# A minibinder for formiminotetrahydrofolate cyclodeaminase

Our target was formiminotetrahydrofolate cyclodeaminase, a folate-pathway enzyme, from Thermodesulfobacteriota. The site lay across several of its helices and their neighbouring loops.

Target sequence: MTQELQRNIDAFLKVLDANDFTTGGGTASCIAGSMAAGMVGMVAQLSRGKKDLLPAKVYEEMADQAKILQKQLFDGGAEDTLAFKKVSDAFNLPKFTDDEKAARSHAIQQGLEEAARVPMRNAQYCLAVHRLCIKLAEKYNTNCASDLYSAKMLAQTGIHGCLANVEINLPSIKDKDLVSELSGQVEEIKGKLNL

The starting binder, 89 residues long: QLSGLTSDEKELQIPLIQLRMAMRQRAKELIRERRKENGDDDDGDSDINPDDVSQEEFASMSRNEKLLVLMAADDDEEDDEKELEELLQ

The predicted pose of the binder on its target:
């Protein structure tokens, strides 16, 4: 088992443990998005070769995209946990001299910026999964209707949870240009979901 | 820091600064509450310094509590008050 795969499994298991206070909703949201990607990929594969549906290659391409997104989101859960660990590690840096205080403050800000950028990237992956669900819903194997519905709901859960984790970090970030950029992206994605 | 922002970007800053000021106050309350629960004899001293939170205290906090402490520990209330005053003029 690769070290990367073990990291991802450990992040998932921590989400399941009510006594573990170290993971956040961002990790859980990525796992929801990863499950959504797996399920929409399955529905796409089960739509191939069916009478009165699209050519099989169309569904194969959707399944391939879903497979990429599934891995990106599964990795994203662990990345979310690790990004915040960097912030926690920076808090514990030395603060005895003015040079140490400045280096610590810089490290904290770099960690907080990453802790916002990671969930923003993961929200975009969840949105891509949601778009696959909507596109597939136009013409698909209707024997999978409940599976496609579940995938769509999980993708929406992932989007909302990832955006909440972007927003919770924004007040702590001193770079005003970055805050404005991320805030605009959050509002753009929220607008798309009200459709 | 406010220079270079568009008019729309400046409007976004007002609620963020207000939230940051509220979060700073909440961070001081949180630290006071946790120390009181642990039997510390802090007689209501309003000189809570979030930067003096120990590694042990910090490690026992939830992610949201850690964010409160981090924000308050690396913050200058005067800068926020100045920025808010400038934006509201």
């Amino acid at each position: 088992m690769t070290q990367e795969l073990q990291r991802n499994i450990d992040a998932f298991l921590k989400v399941l443990d009510a006594n573990d206070f170290t993971t956040g909703g961002g990790t859980a949201s990525c796992i929801a998005g990863s499950m959504a990607a797996g399920m929409v990929g399955m529905v796409a594969q089960l739509s191939r070769g069916k009478k009165d549906l699209l050519p099989a290659k169309v569904y194969e391409e959707m399944a391939d995209q879903a497979k990429i997104l599934q891995k990106q989101l599964f990795d994203g859960g662990a990345e979310d946990t690790l990004a915040f660990k960097k912030v926690s590690d920076a808090f514990n840096l030395p603060k005895f001299t003015d040079d140490e205080k400045a280096a610590r403050s810089h490290a904290i800000q770099q960690g907080l910026e990453e802790a916002a950028r990671v969930p923003m990237r993961n929200a975009q992956y969840c949105l891509a999964v949601h778009r696959l669900c909507i596109k597939l819903a136009e013409k698909y194997n209707t024997n999978c209707a409940s599976d496609l519905y579940s995938a769509k709901m999980l993708a929406q859960t992932g989007i909302h949870g990832c955006l909440a984790n972007v927003e919770i970090n924004l007040p702590s970030i001193k770079d005003k240009d970055l805050v404005s950029e991320l805030s605009g992206q959050v509002e753009e994605i929220k607008g798309k979901l009200n459709l | 820091q406010l220079s270079g922002l568009t008019s729309d970007e400046k409007e976004l800053q007002i609620p963020l600064i207000q939230l940051r000021m509220a979060m700073r106050q909440r961070a001081k309350e949180l630290i006071r509450e946790r120390r009181k629960e642990n039997g510390d004899d802090d007689d209501g001293d309003s000189d809570i310094n979030p930067d003096d939170v120990s590694q042990e205290e910090f490690a026992s906090m939830s992610r949201n509590e850690k964010l409160l402490v981090l924000m308050a520990a690396d913050d200058d209330e005067e800068d926020d008050e100045k920025e808010l005053e400038e934006l509201l003029q």

Every structure and outcome here was computed rather than measured, so take each as a reasonable guess. At each step, a script mutated the best design so far, the current lead.

## Binder helices 1 and 3

The first step combined L5M, M23L, F58H and R63Y, and predicted binding deteriorated sharply. The binder's Phe58 had rested against target Ser88 and Phe91, and its Arg63 had formed a salt bridge with target Asp80. The variant had no reliable placement, so no single mutation could be blamed.

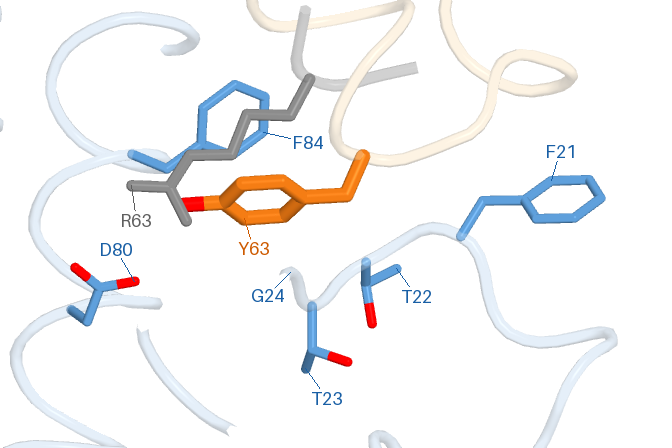
R63Y near target Asp80 and Phe84, with the old side chain gray, the new one orange and target residues blue. These views use one predicted model apiece and draw its polar contacts as dashes; a bond that most other predictions lack is treated as absent in the text.

Introducing M23Y and R63Q increased the predicted affinity, making this the current lead. Binder Gln63 kept the contact with target Phe84 but lost the salt bridge, and binder Tyr23 lacked methionine's contact with target Pro171. Those losses hardly explained a gain, though the binder's Leu12 now reached target Val179, Ser180 and Ser183.

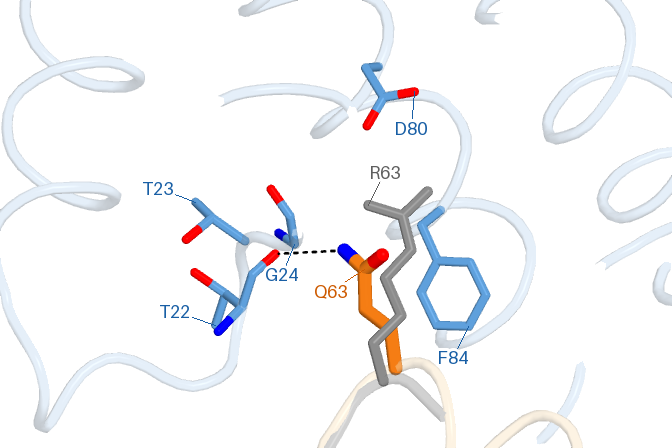
R63Q beside target Thr22, Thr23, Asp80 and Phe84.

With Q63R in place, the target was predicted to be engaged about as well as by the current lead, which stayed. Arginine restored the bridge to target Asp80 without evident benefit, suggesting that M23Y had supplied the previous gain.

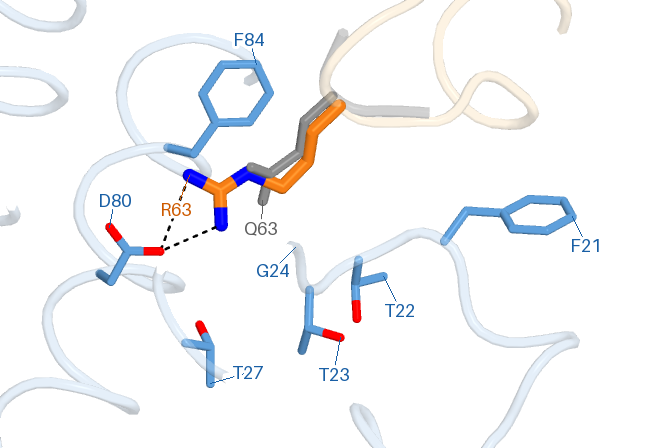
Q63R beside target Phe21, Asp80 and Phe84.

Honestly, the next mutant, D40L with L67T, looked like an improvement in the prediction, and both mutations were kept. Binder position 40 stayed clear of the target, while the smaller Thr67 left target Ile168 and only grazed Phe84. The binder shifted, perhaps because of the freed space, and its Tyr23 now lay against target Pro171 and hydrogen-bonded to the Ile168 backbone.

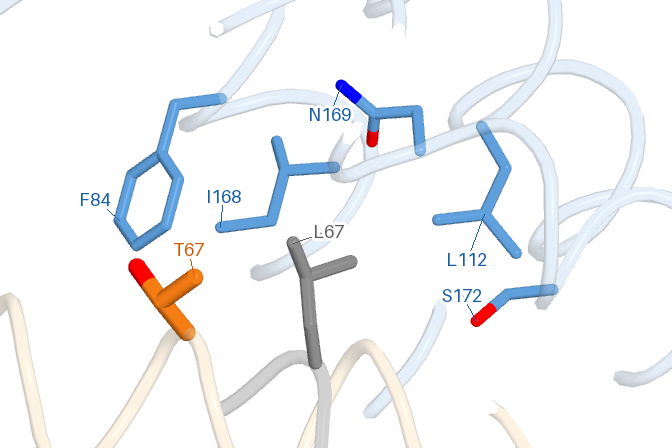
L67T near target Phe84, Ile168 and Asn169.

## The binder loop facing target Lys95

For the D52K and V53L variant, binding probably deteriorated a great deal. Both original residues had brushed target Lys95, with binder Val53 also near target Phe91. A lysine facing a lysine might have been repelled, but without a trustworthy model of the complex, that remained a guess.

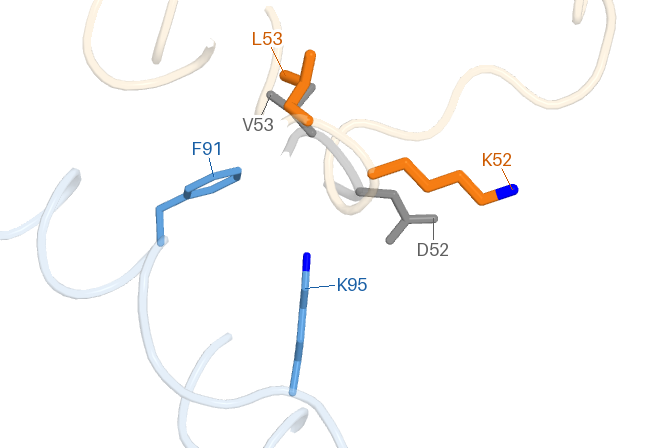
V53L and D52K near target Phe91 and Lys95.

Introducing Y23R, D52G, Q55P and M71P greatly decreased the predicted affinity. The binder moved and all these positions lost touch, giving up hydrogen bonds to target Ile168, Asn92 and Ser172. Proline lacks a backbone amide hydrogen, so it may have disrupted binder helices 2 and 3.

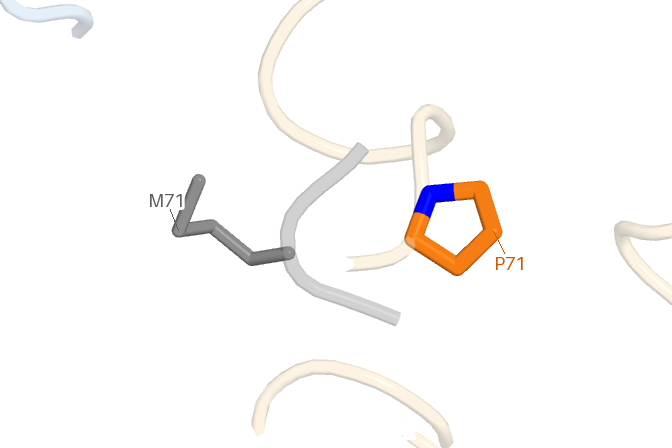
M71P, with the old binder laid onto the new pose and no target residue close enough to draw.

With D51K and F58W in place, modelled engagement was far worse than for the current lead, and no convincing arrangement emerged. Binder Asp51 had paired with target Arg104, and binder Phe58 had nestled against target Phe91 and Asn92. Either the reversed charge or the larger ring could have been responsible.

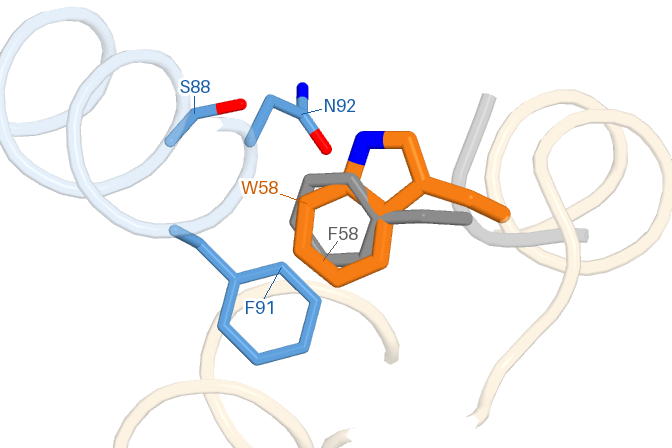
F58W near target Ser88, Phe91 and Asn92, with the variant laid onto the earlier design's pose.

The L5Q and V53M mutant looked like a step backward in the prediction. Binder Gln5 lost leucine's faint contact with target Lys176, and binder Met53 merely skimmed target Phe91. As the binder shifted, its hydrogen bonds from Gln13 to target Lys176 and from Tyr23 to target Ile168 broke, which may have mattered more.

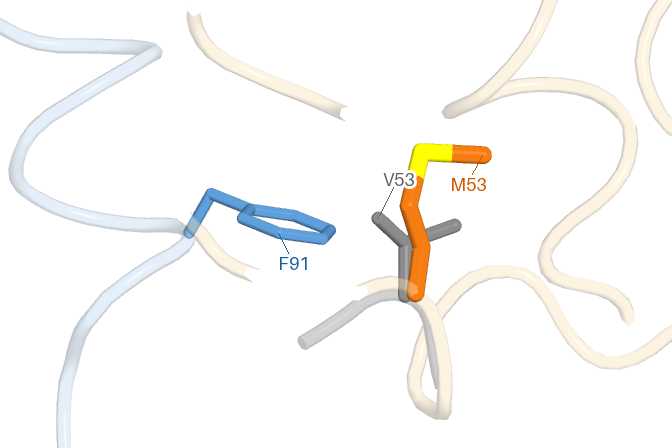
V53M beside target Phe91.

## Helix 3 and the target's aromatic residues

For the Q63L variant, binding probably improved, and it became the current lead. Binder Gln63 had hydrogen-bonded to the backbone of the target loop from Phe21 to Thr23. Leucine gave that up and simply sat against target Phe21 and Phe84. Nonpolar contact with those rings apparently outweighed glutamine's hydrogen bonds.

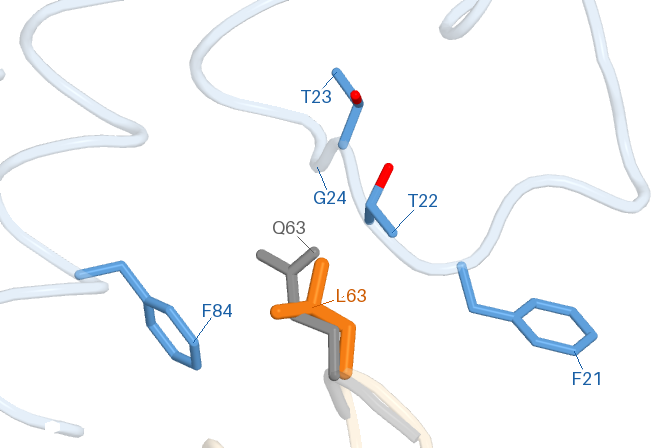
Q63L near target Phe21, Thr22, Thr23 and Phe84.

Introducing Q13D, D51Y, L63F and L70M decreased the predicted affinity. Binder Asp13 lost touch with target Lys176, Tyr51 exchanged the salt bridge to target Arg104 for contacts with target Phe91 and Ile108, and Phe63 left target Phe21. Binder Met70 kept leucine's partners, so the other mutations seemed likelier causes.

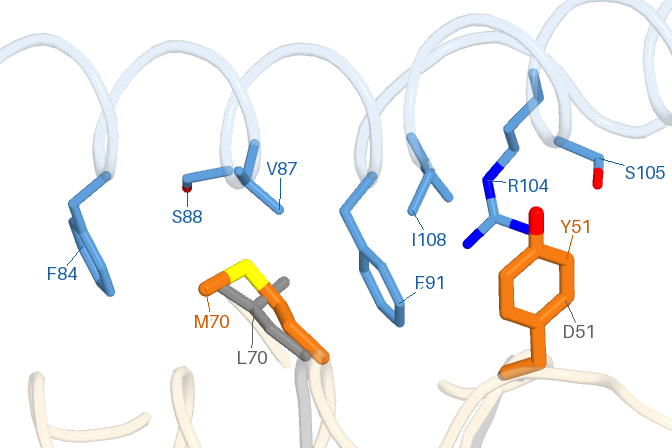
L70M and D51Y near target Phe84, Val87, Phe91, Arg104 and Ile108.

With L19Q, N49D, L63R and L70V in place, the target was predicted to be engaged better than by the current lead, and all were carried forward. Binder Gln19 still met target Pro171, while binder Asp49 stayed off the interface. The binder's Arg63 bridged to target Asp80 and lay along Phe84. Its shorter Val70 gave up target Phe84 and Ser88, kept Val87 and Phe91, and gained Ile108. A compact side chain may have suited that hydrophobic patch, though no mutation was isolated.

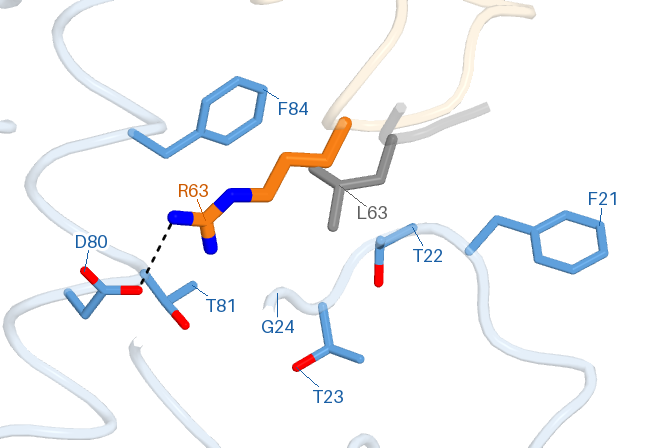
L63R near target Phe21, Thr22, Asp80 and Phe84.

The D52G and M71N mutant looked like a setback in the prediction. Binder position 52 still just brushed target Lys95. Binder Asn71 hydrogen-bonded to target Ser172 but lost methionine's reach to Leu112, and binder Val70 slipped off target Ile108. The polar gain seemingly did not repay the hydrophobic loss.

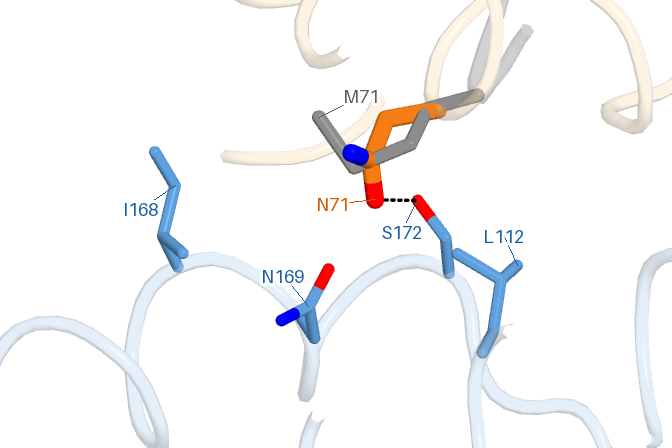
M71N near target Leu112 and Ser172.

For the T67Q and D74L variant, binding probably deteriorated. Binder Gln67 gained a hydrogen bond to target Asn169. However, binder Asp74 had hydrogen-bonded to target Ser105 and Gln109 and formed a salt bridge with Lys174, whereas leucine kept only the contact with target Ile108. Losing that polar network was the likely cost.

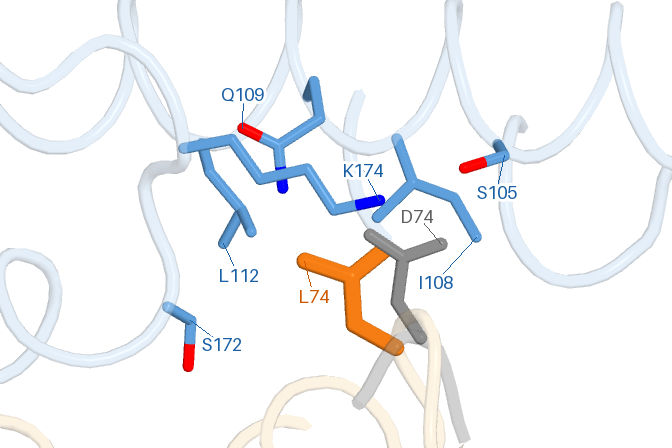
D74L among target Ser105, Ile108, Gln109 and Lys174.

## The surroundings of target Lys174 and Lys176

Introducing Q13E and D45P greatly decreased the predicted affinity. Binder Glu13 added a salt bridge to target Lys176, and position 45 touched the target in neither form, so the local contacts did not explain the drop. Elsewhere, binder Tyr23 lost its hydrogen bond to target Ile168, and binder Val70 left target Ile108.

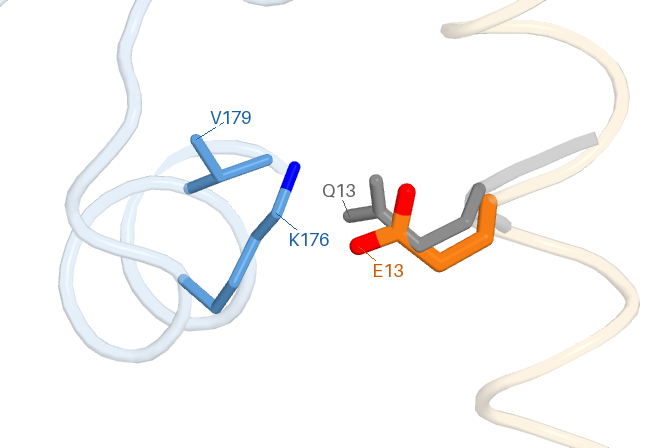
Q13E near target Lys176 and Val179.

With L2V, L12Q, D74Y and E83Q in place, modelled engagement was far worse than for the current lead. Binder positions 2 and 83 stayed off the target, and Gln12 loosened leucine's contact with target Ser183. Binder Tyr74 reached target Ser172 but lost the links to Ser105 and Gln109 and the bridge to Lys174, again suggesting that aspartate suited this spot.

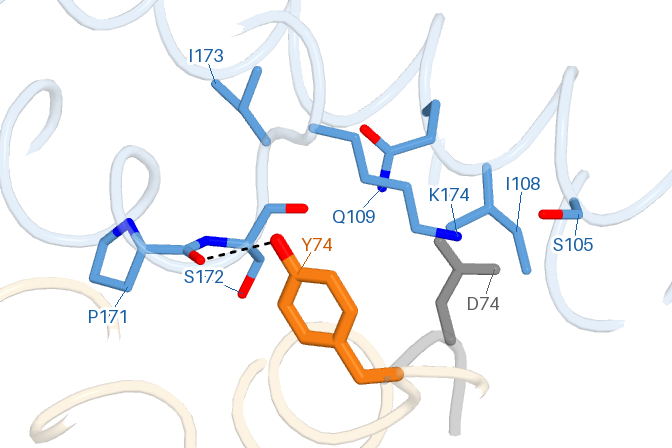
D74Y near target Ser105, Gln109, Ser172 and Lys174.

Honestly, the E83I mutant looked like a step backward in the prediction. Neither side chain held a lasting contact, so the effect was presumably indirect, perhaps through lost long-range attraction to target Lys176. The binder's Val70 and Met71 also parted from target Ile108 and Leu112.

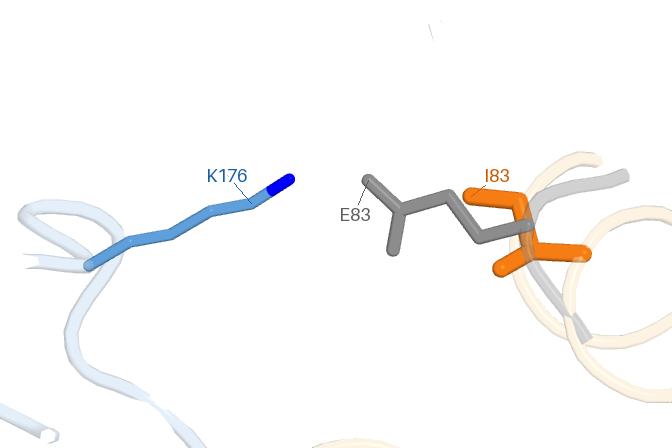
E83I near target Lys176.

For the E9L and V70D variant, binding probably deteriorated severely, and the binder could not be placed with confidence. Its Glu9 had only grazed target Ser180, whereas its Val70 had sat among target Val87, Phe91 and Ile108. Burying a charge there was the more plausible culprit.

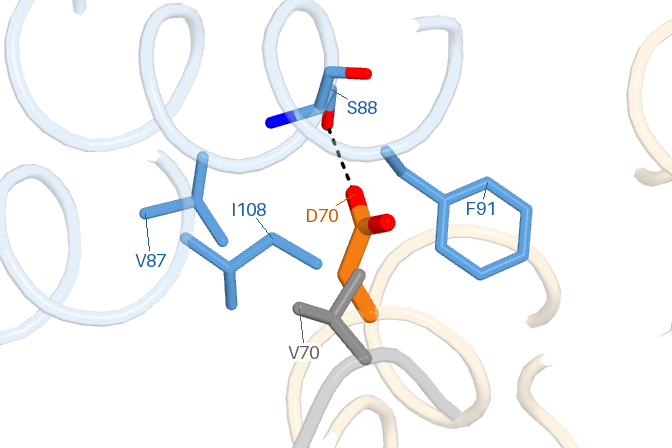
V70D among target Val87, Ser88, Phe91 and Ile108.

## The whole interface

The best design came from the eleventh step and carried L19Q, M23Y, D40L, N49D, L67T and L70V. It was predicted to bind far better than the starting binder, with a confidently modelled interface.

Its sequence: QLSGLTSDEKELQIPLIQQRMAYRQRAKELIRERRKENGLDDDGDSDIDPDDVSQEEFASMSRNEKTLVVMAADDDEEDDEKELEELLQ

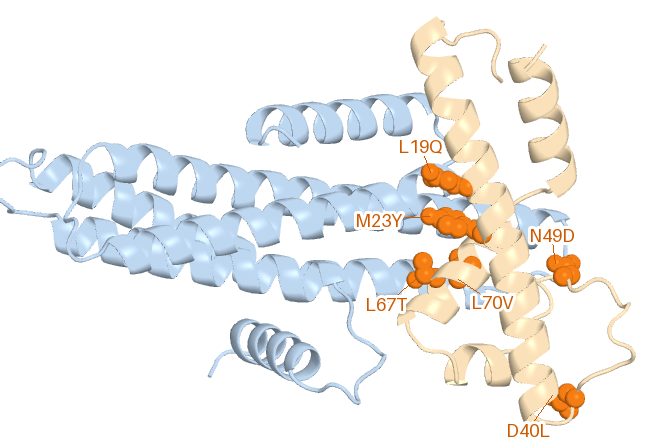
The final complex, with the target pale blue, the binder pale orange and side chains that differ from the start as orange spheres.

So what did this target want? The predictions favored a hydrophobic centre, with binder Phe58, Val69 and a compact Val70 around target Phe91, and binder Met71 reaching target Leu112. They favored tyrosine at binder position 23, against target Pro171 and the Ile168 backbone. Binder position 63 accepted leucine or arginine, both offering nonpolar surface to target Phe84, and the small Thr67 accompanied a better fit.

Around that centre, the predictions favored aspartates at binder positions 51 and 74, facing target Lys95 and Arg104 on one side and Ser105, Gln109 and Lys174 on the other. They also favored keeping binder Glu83.

Although mostly tested in combination, the things to avoid appeared to be charge at binder position 70, prolines within the binder's helices, and replacement of those aspartates. An extra salt bridge or hydrogen bond did not reliably improve the prediction, especially when hydrophobic contact was lost along the way.